Researcher: The target is an SCP domain-containing protein from Cyanophyceae, possibly a single domain of it: MGLSFGLGACDRITTNPEATAPLLDVGLIETQVHQLTNEQRIAHNLRPLTTDAALATIARTHSRDMADRQFFDHVNPDGKSPSDRGFAQNYPCRKDYPDYYTEGIAENLYMTDRFNSVTTYNDVPAAYDWMHELDLAEATVQGWMNSPGHRANILTGTYDREGIGVVVDEATHKVYVTQNFC

The starting binder is a nanobody: DVQLVESGGGLVQPGGSLRLSCAASGFTFRSSAMGWFRQAPGKEREFIGAISLGEGPAYYADSEQGRFTISRDNSKNTLYLQMNSLRPEDTAVYYCAKKIQEDGPVIVGIEFDYWGQGTLVTVSS

A model of the two together, with the target as the first chain:
């Protein structure tokens, strides 16, 4: 945790990270990630995705699992992939086409500190530069668009809908974001 | 930096069996869906099947007749194709493949983005 002091941050500041962290509206972050995802799709001449409540539930469950069991991976500690987790919720995402079919859901993951920086005095955290909902949503979608595999998911023309699940781990100050597509 | 290297091809008699391997490196293998394709001389590349990340499951082209089994060993970063009851028409170069997308659905009949060099299987009549 702790970052290097910035210039001019010599004043002692008393803080309680649990008491001073702003309340995050995770539903707003989910909405903003959805909006920013669709801005990218529209800019690339693709149809916008619709929201899907079942996919959102699947996504939030995985984000919560990553926070609770302290892992960051598409495959959970029980060996279950995104498509396995979808199937377990009766969401196989089977889509039939004239010459082929698809089955399974796609997934993008993001994890970040919910602050840009932290200032410490005598190795004690004293002040955080907390990120707000839009900051987190922008960092998430920009991070995905700068990663070829994640970008490819967002820009896949055959996806019709998505669900986004955001979880804040108050103990570690990390935010987990899961985006599932069908 | 993605590398896929097929092996295990060779000459086999009709009715025989062969197991192909695909050694993978340069990406997180267990988190990637993988596929097998083949291309017979003078024909278009044909999708055989794909396997989901983790421990599966595997999916097969509608034309596949239950003779082939796809599996993976995530501890060895290796994809397998078990081929049984081989016929002369199975003669082809066999390729393993990976999609560019971060963990996408299994797709039957759609092109993949990264390919190995292939391994030749010849089934002599």
């Amino acid at each position: 945790m702790g970052l290097s002091f910035g210039l001019g941050a010599c004043d002692r500041i008393t803080t309680n990270p649990e008491a001073t962290a702003p309340l995050l509206d995770v539903g707003l972050i989910e909405t903003q990630v959805h909006q920013l995802t669709n801005e990218q799709r529209i800019a690339h001449n693709l149809r916008p995705l619709t929201t899907d409540a079942a996919l959102a539930t699947i996504a939030r469950t995985h984000s919560r699992d990553m926070a609770d069991r302290q892992f960051f991976d598409h495959v959970n500690p029980d060996g279950k992939s995104p498509s396995d987790r979808g199937f377990a919720q009766n969401y196989p995402c089977r889509k039939d086409y004239p010459d082929y079919y698809t089955e399974g859901i796609a997934e993008n993951l993001y994890m970040t500190d919910r602050f840009n920086s932290v200032t410490t005095y005598n190795d004690v955290p004293a002040a955080y530069d907390w990120m707000h909902e839009l900051d987190l949503a922008e960092a998430t979608v920009q991070g995905w668009m700068n990663s070829p595999g994640h970008r490819a998911n967002i820009l896949t023309g055959t996806y019709d809908r998505e669900g986004i699940g955001v979880v804040v781990d108050e103990a570690t100050h990390k935010v987990y974001v899961t985006q599932n597509f069908c | 930096d993605v590398q896929l290297v097929e092996s295990g091809g060779g000459l086999v008699q009709p009715g025989g069996s062969l197991r192909l391997s695909c050694a993978a490196s340069g990406f997180t293998f267990r988190s990637s869906a993988m596929g097998w394709f083949r291309q017979a001389p003078g024909k278009e590349r044909e999708f055989i099947g794909a396997i989901s990340l983790g421990e599966g499951p595997a999916y097969y082209a509608d034309s596949e007749q239950g003779r082939f089994t796809i599996s993976r060993d995530n501890s060895k970063n290796t994809l397998y194709l078990q081929m049984n009851s081989l016929r002369p028409e199975d003669t082809a170069v066999y390729y393993c493949a990976k999609k560019i997308q971060e963990d996408g659905p299994v797709i039957v009949g759609i092109e993949f983005d990264y390919w190995g060099q292939g391994t030749l299987v010849t089934v002599s009549s």

Where do they meet?

Modeller: The structures and binding effects described here are predictions, not measurements. Numbering is sequential along each chain. The binder's CDR3 loop pairs backbone to backbone with target Tyr101, Glu103 and Glu107, and rests against the target helix around Asn153. CDR1 and CDR2 lie near target Asp73 and Val75.

Researcher: Is the first trial, glycine 56 to lysine with aspartate 103 to tyrosine, an upgrade for the binder?

Modeller: No, it's a predicted downgrade. In CDR2, Gly56 grazes target Asp84. In CDR3, Asp103 rests against target His74 and Pro82 and hydrogen-bonds to the backbone of target Glu107, despite their like charges. The variant has no reliable pose, so neither mutation can be singled out.

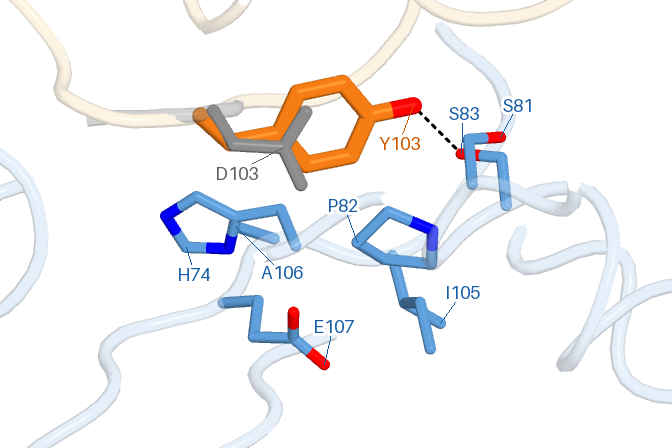
Aspartate 103 to tyrosine near target His74, Pro82 and Glu107, with the old side chain gray, the new one orange and target residues blue. These views use one predicted model apiece and draw its polar contacts as dashes; the discussion ignores those that don't recur across predictions.

Researcher: What effect does tyrosine 59 to glutamine with valine 106 to tyrosine have on affinity?

Modeller: A negative one, as modelled. Both original residues meet target Glu103, CDR2's Tyr59 by packing and CDR3's Val106 through backbone hydrogen bonding. The new arrangement is uncertain, but losing the ring at 59 or the strand-friendly valine could be responsible.

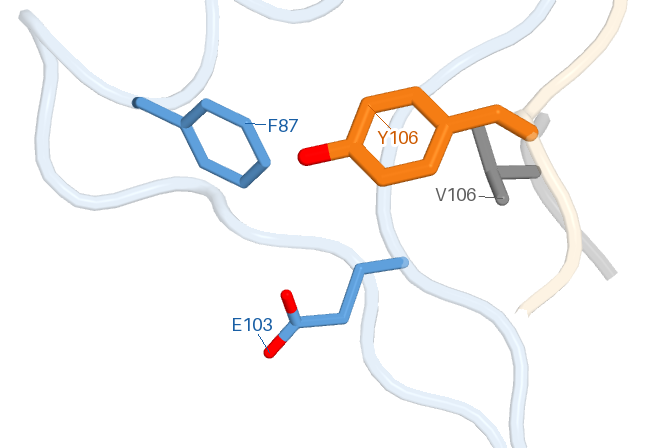
Valine 106 to tyrosine, with target Phe87 and Glu103.

Researcher: How does a variant with tyrosine 59 to leucine, glutamate 102 to aspartate and glycine 104 to glutamine rank?

Modeller: Below the start in predicted binding. In CDR3, Glu102 hydrogen-bonds to target His74, Gly149 and Asn153, while Gly104 skims target Ala106 and Tyr159. Aspartate may fall short, glutamine may crowd the loop, and position 59 again loses its ring. Without a dependable pose, these remain guesses.

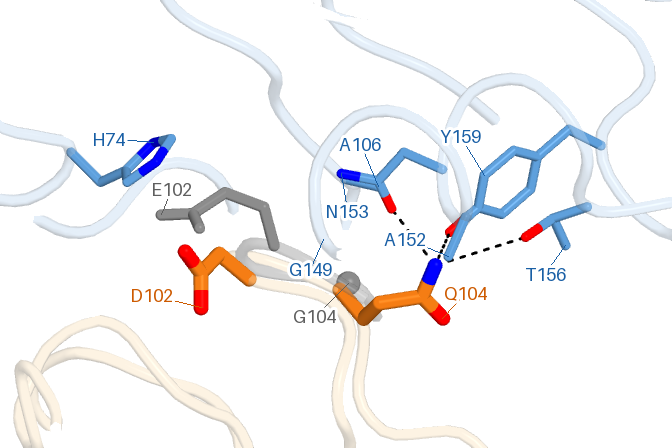
Glutamate 102 to aspartate and glycine 104 to glutamine, among target His74, Gly149, Asn153 and Tyr159.

Researcher: Is arginine 30 to glutamate worth it?

Modeller: Probably not; binding is predicted to fall. This CDR1 arginine forms a salt bridge with target Asp73. The variant cannot be placed confidently, but reversing the charge plausibly turns attraction into repulsion.

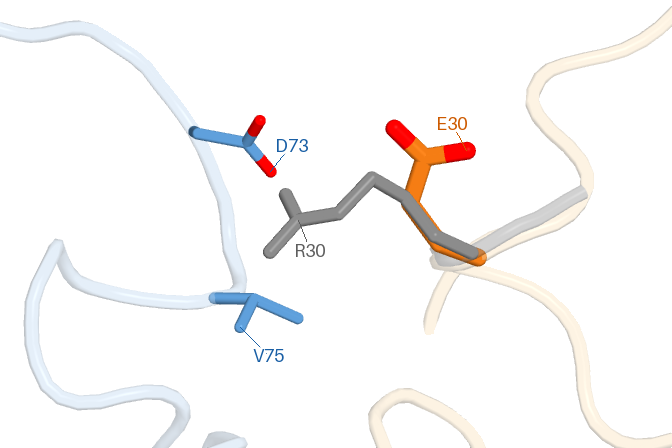
Arginine 30 to glutamate, beside target Asp73 and Val75.

Researcher: After serine 31 to arginine and glycine 54 to methionine, how does the binder compare?

Modeller: It is expected to bind worse than the start. CDR1's Ser31 only brushes target Asp73, as CDR2's Gly54 does target Val75. Long side chains may not fit there, though no clear pose emerges to show it.

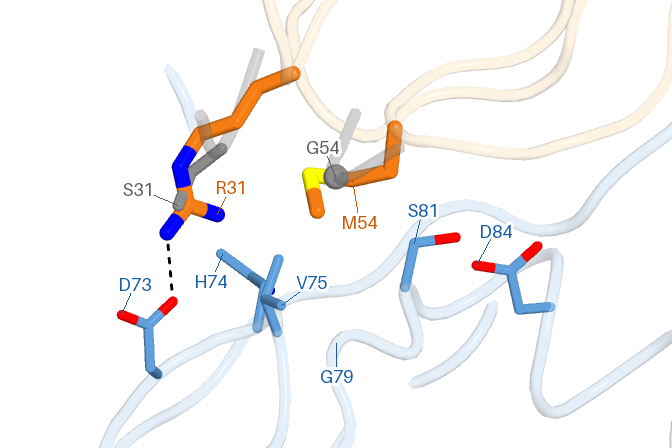
Serine 31 to arginine and glycine 54 to methionine, near target Asp73, His74 and Val75.

Researcher: Is leucine 53 to proline with glutamine 101 to aspartate an upgrade?

Modeller: No, it's a computed downgrade, with no settled pose. CDR2's Leu53 lies against target Val75, Ser81 and Pro82. CDR3's Gln101 covers target Ala152 and Asn153 and hydrogen-bonds to Thr156. Proline could distort its loop, or aspartate could bring an unpaired charge against the helix.

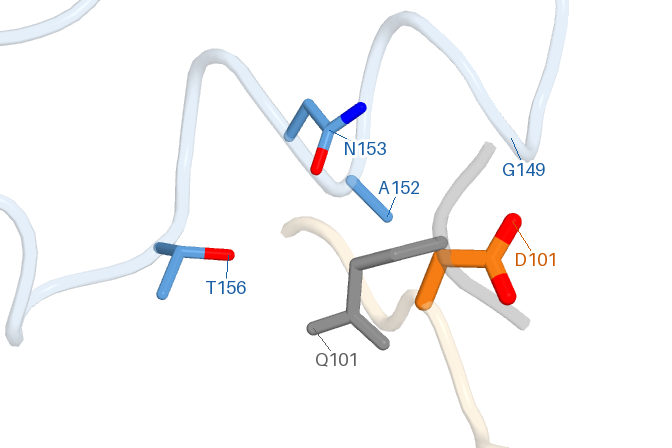
Glutamine 101 to aspartate, overlaid on the earlier pose, with target Ala152, Asn153 and Thr156.

Researcher: What is the effect of leucine 53 to glutamine, isoleucine 100 to alanine and aspartate 103 to leucine?

Modeller: Negative for predicted affinity. CDR3's Ile100 lightly touches target Pro148, Gly149 and Ala152. The first two mutations remove hydrophobic surface, while the third puts a bulkier group near target His74. The variant's placement is unreliable, leaving the cause open.

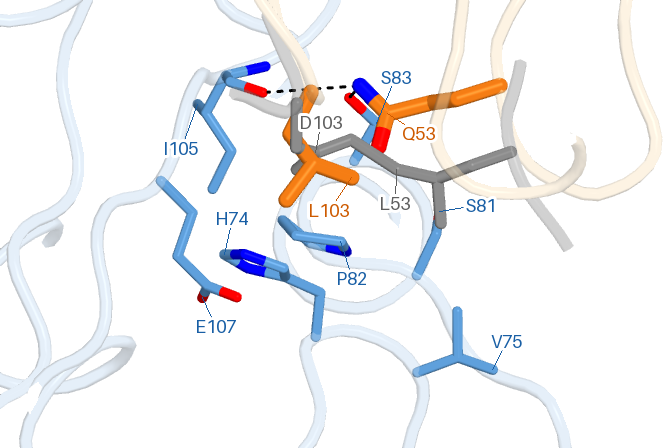
Aspartate 103 to leucine and leucine 53 to glutamine, around target His74, Val75, Pro82 and Glu107.

Researcher: Where does arginine 30 to alanine with isoleucine 107 to leucine rank?

Modeller: Below the start, by prediction. Alanine cannot keep the salt bridge to target Asp73. CDR3's Ile107 sits against target Tyr100 and Thr102, where leucine's different branching may fit less well. There is no trustworthy pose to separate these possibilities.

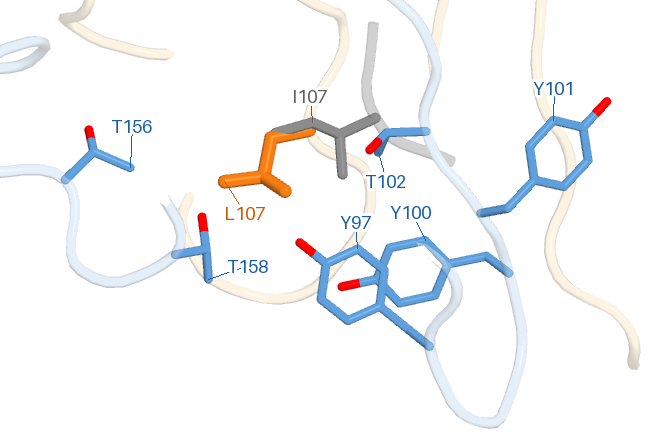
Isoleucine 107 to leucine, with target Tyr100 and Thr102.

Researcher: Is isoleucine 107 to tyrosine worth making?

Modeller: Probably, yes. A large gain in binding is predicted. Binder Tyr107 meets the same target Tyr100 and Thr102, so the contacts alone don't explain the gain, but a broad aromatic ring may cover that strand better than isoleucine or leucine. Elsewhere, packing is lost between binder Leu53 and target Pro82, and between binder Glu102 and target His74. This becomes the best design so far.

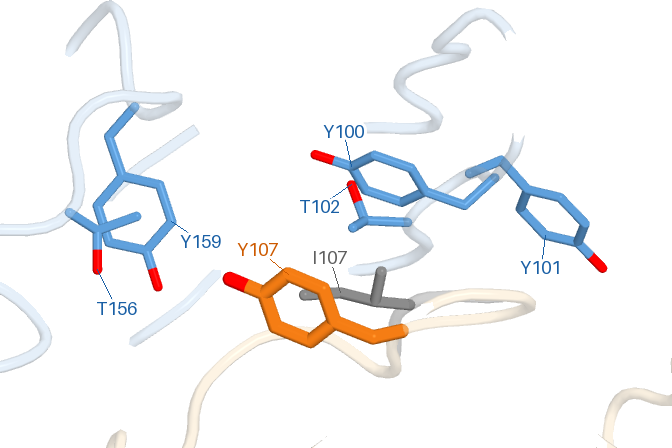
Isoleucine 107 to tyrosine, with target Tyr100, Thr102 and Tyr159.

Researcher: Adding tyrosine 59 to arginine and glycine 104 to glutamate, how does it compare?

Modeller: It is predicted to bind far worse, and its pose becomes uncertain. Binder Tyr59 now packs against target Tyr101 as well as Glu103, and arginine removes that ring. Glutamate, like glutamine, may also be too large for the spot beside target Ala106 and Tyr159.

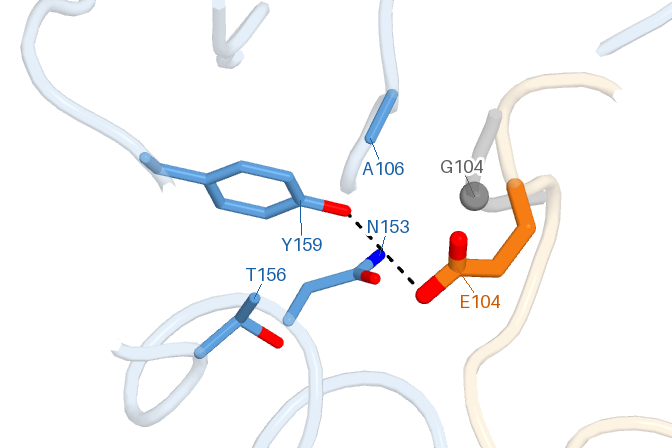
Glycine 104 to glutamate, among target Ala106, Asn153 and Tyr159.

Researcher: Is leucine 53 to glycine with glutamine 101 to leucine an upgrade?

Modeller: Yes, a predicted upgrade, and both mutations carry forward. Binder Gly53 only grazes target Ser81, where leucine packs. Binder Leu101 gives up the hydrogen bond to target Thr156 but stays against Ala152 and Asn153, a patch that may prefer a nonpolar partner. Binder Ser31 and Glu102 gain packing on target His74, and the backbone hydrogen bond to target Asn153 passes from binder Glu102 to Asp103. That aspartate loses a hydrogen bond to target His74, and binder Ile100 loses packing on target Ala152. Either mutation could drive the gain.

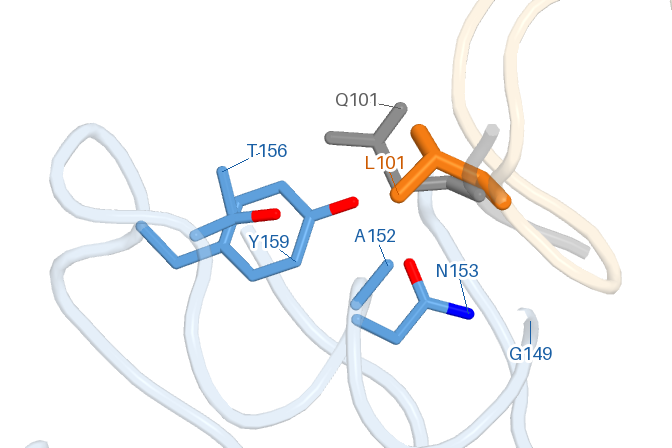
Glutamine 101 to leucine, beside target Ala152, Asn153 and Thr156.

Researcher: What effect do serine 31 to phenylalanine, aspartate 103 to arginine and isoleucine 110 to valine have?

Modeller: A strongly negative one on computed affinity. Binder Ser31 and Asp103 both touch target His74, so larger residues may crowd it, while valine shortens the CDR3 side chain resting on target Tyr100. Arginine might seem a match for target Glu107, but no credible pose supports that pairing.

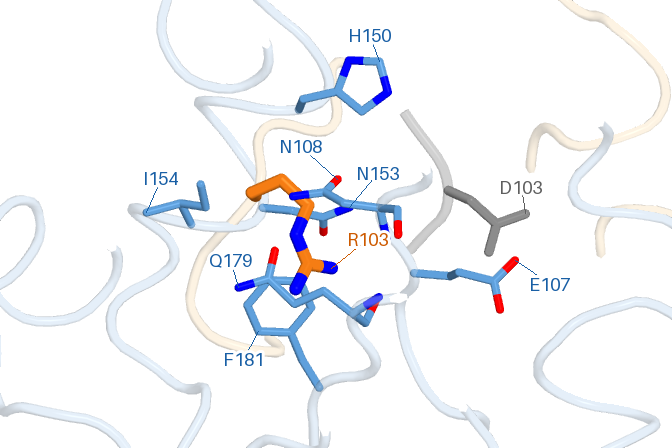
Aspartate 103 to arginine, overlaid on the earlier pose, with target Glu107, His150 and Asn153.

Researcher: How does proline 105 to arginine rank?

Modeller: Far below the best design so far in predicted binding. This CDR3 proline nestles among target Thr102, Gly104, Ala106 and Tyr159. The variant's contacts are unresolved, but a long, flexible side chain probably cannot reproduce that compact fit.

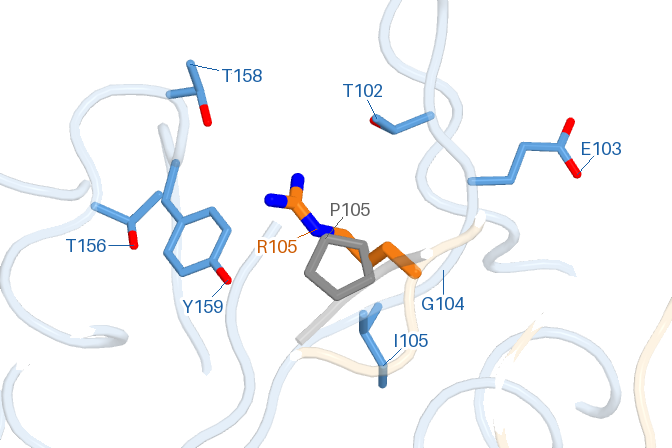
Proline 105 to arginine, near target Thr102, Gly104 and Tyr159.

Researcher: And proline 105 to serine, is that worth it?

Modeller: Probably not; binding is predicted to fall sharply, again without a firm pose. Serine is small, so bulk alone cannot explain both results. Proline's ring likely supplies nonpolar packing and holds the loop in shape.

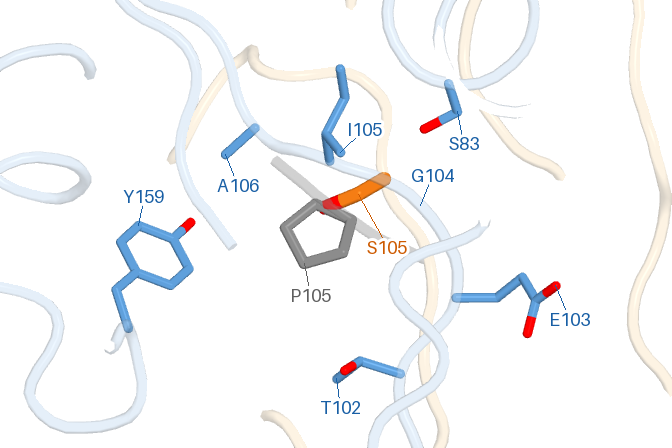
Proline 105 to serine, overlaid on the earlier pose, with target Thr102, Ala106 and Tyr159.

Researcher: Following serine 31 to glycine, proline 57 to arginine and aspartate 103 to glycine, how does the binder compare?

Modeller: It is predicted to bind better, and all three are kept. In CDR2, Arg57 reaches target Phe87, whereas proline has no consistent contact. Binder Gly31 trades packing on target His74 for a light touch on Val75. Binder Gly103 loses packing on target His74 and Pro82 but keeps the backbone bond to Glu107, perhaps with less charge repulsion. Binder Glu102 regains its bond to target Asn153, while binder Pro105 stops packing against target Tyr159. No single mutation can claim the gain.

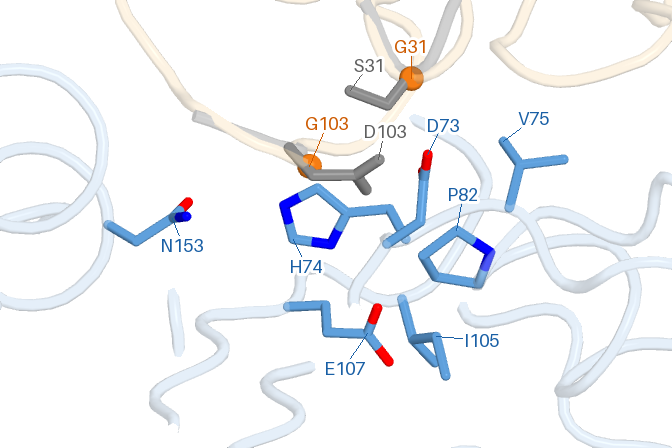
Aspartate 103 to glycine and serine 31 to glycine, with target His74, Val75, Pro82 and Glu107.

Researcher: Which design is best overall?

Modeller: That one, which carries Gly31, Gly53, Arg57, Leu101, Gly103 and Tyr107 and is predicted to bind far better than the start: DVQLVESGGGLVQPGGSLRLSCAASGFTFRGSAMGWFRQAPGKEREFIGAISGGEGRAYYADSEQGRFTISRDNSKNTLYLQMNSLRPEDTAVYYCAKKILEGGPVYVGIEFDYWGQGTLVTVSS

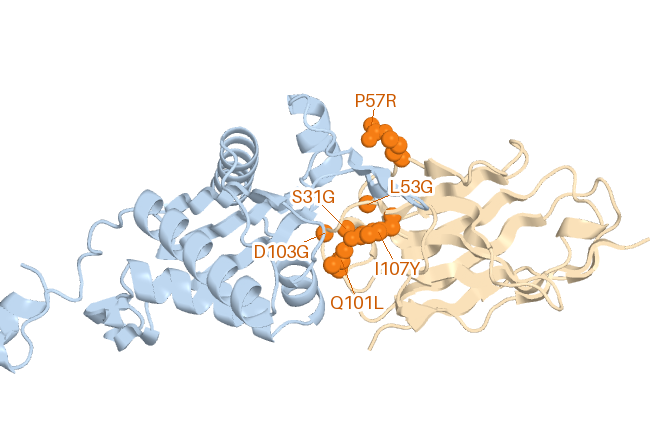
The final complex, target pale blue and binder pale orange, with side chains that differ from the start as orange spheres.

Researcher: What does this target want from a binder?

Modeller: The predictions favor a CDR3 whose backbone at 102, 103, 106 and 108 pairs with target Gly149, Glu107, Glu103 and Tyr101, respectively. The clearest side-chain preferences are aromatic tyrosine at binder position 107 and rigid proline at 105. Combined mutations give weaker support for nonpolar residues at 101 and 110, glutamate at 102, valine at 106 and glycine at 103 and 104, with CDR2's Arg57 and Tyr59 packing alongside. They argue against a negative charge at binder position 30 and, more tentatively, against bulk at 31, 103 or 104 and losing the ring at 59.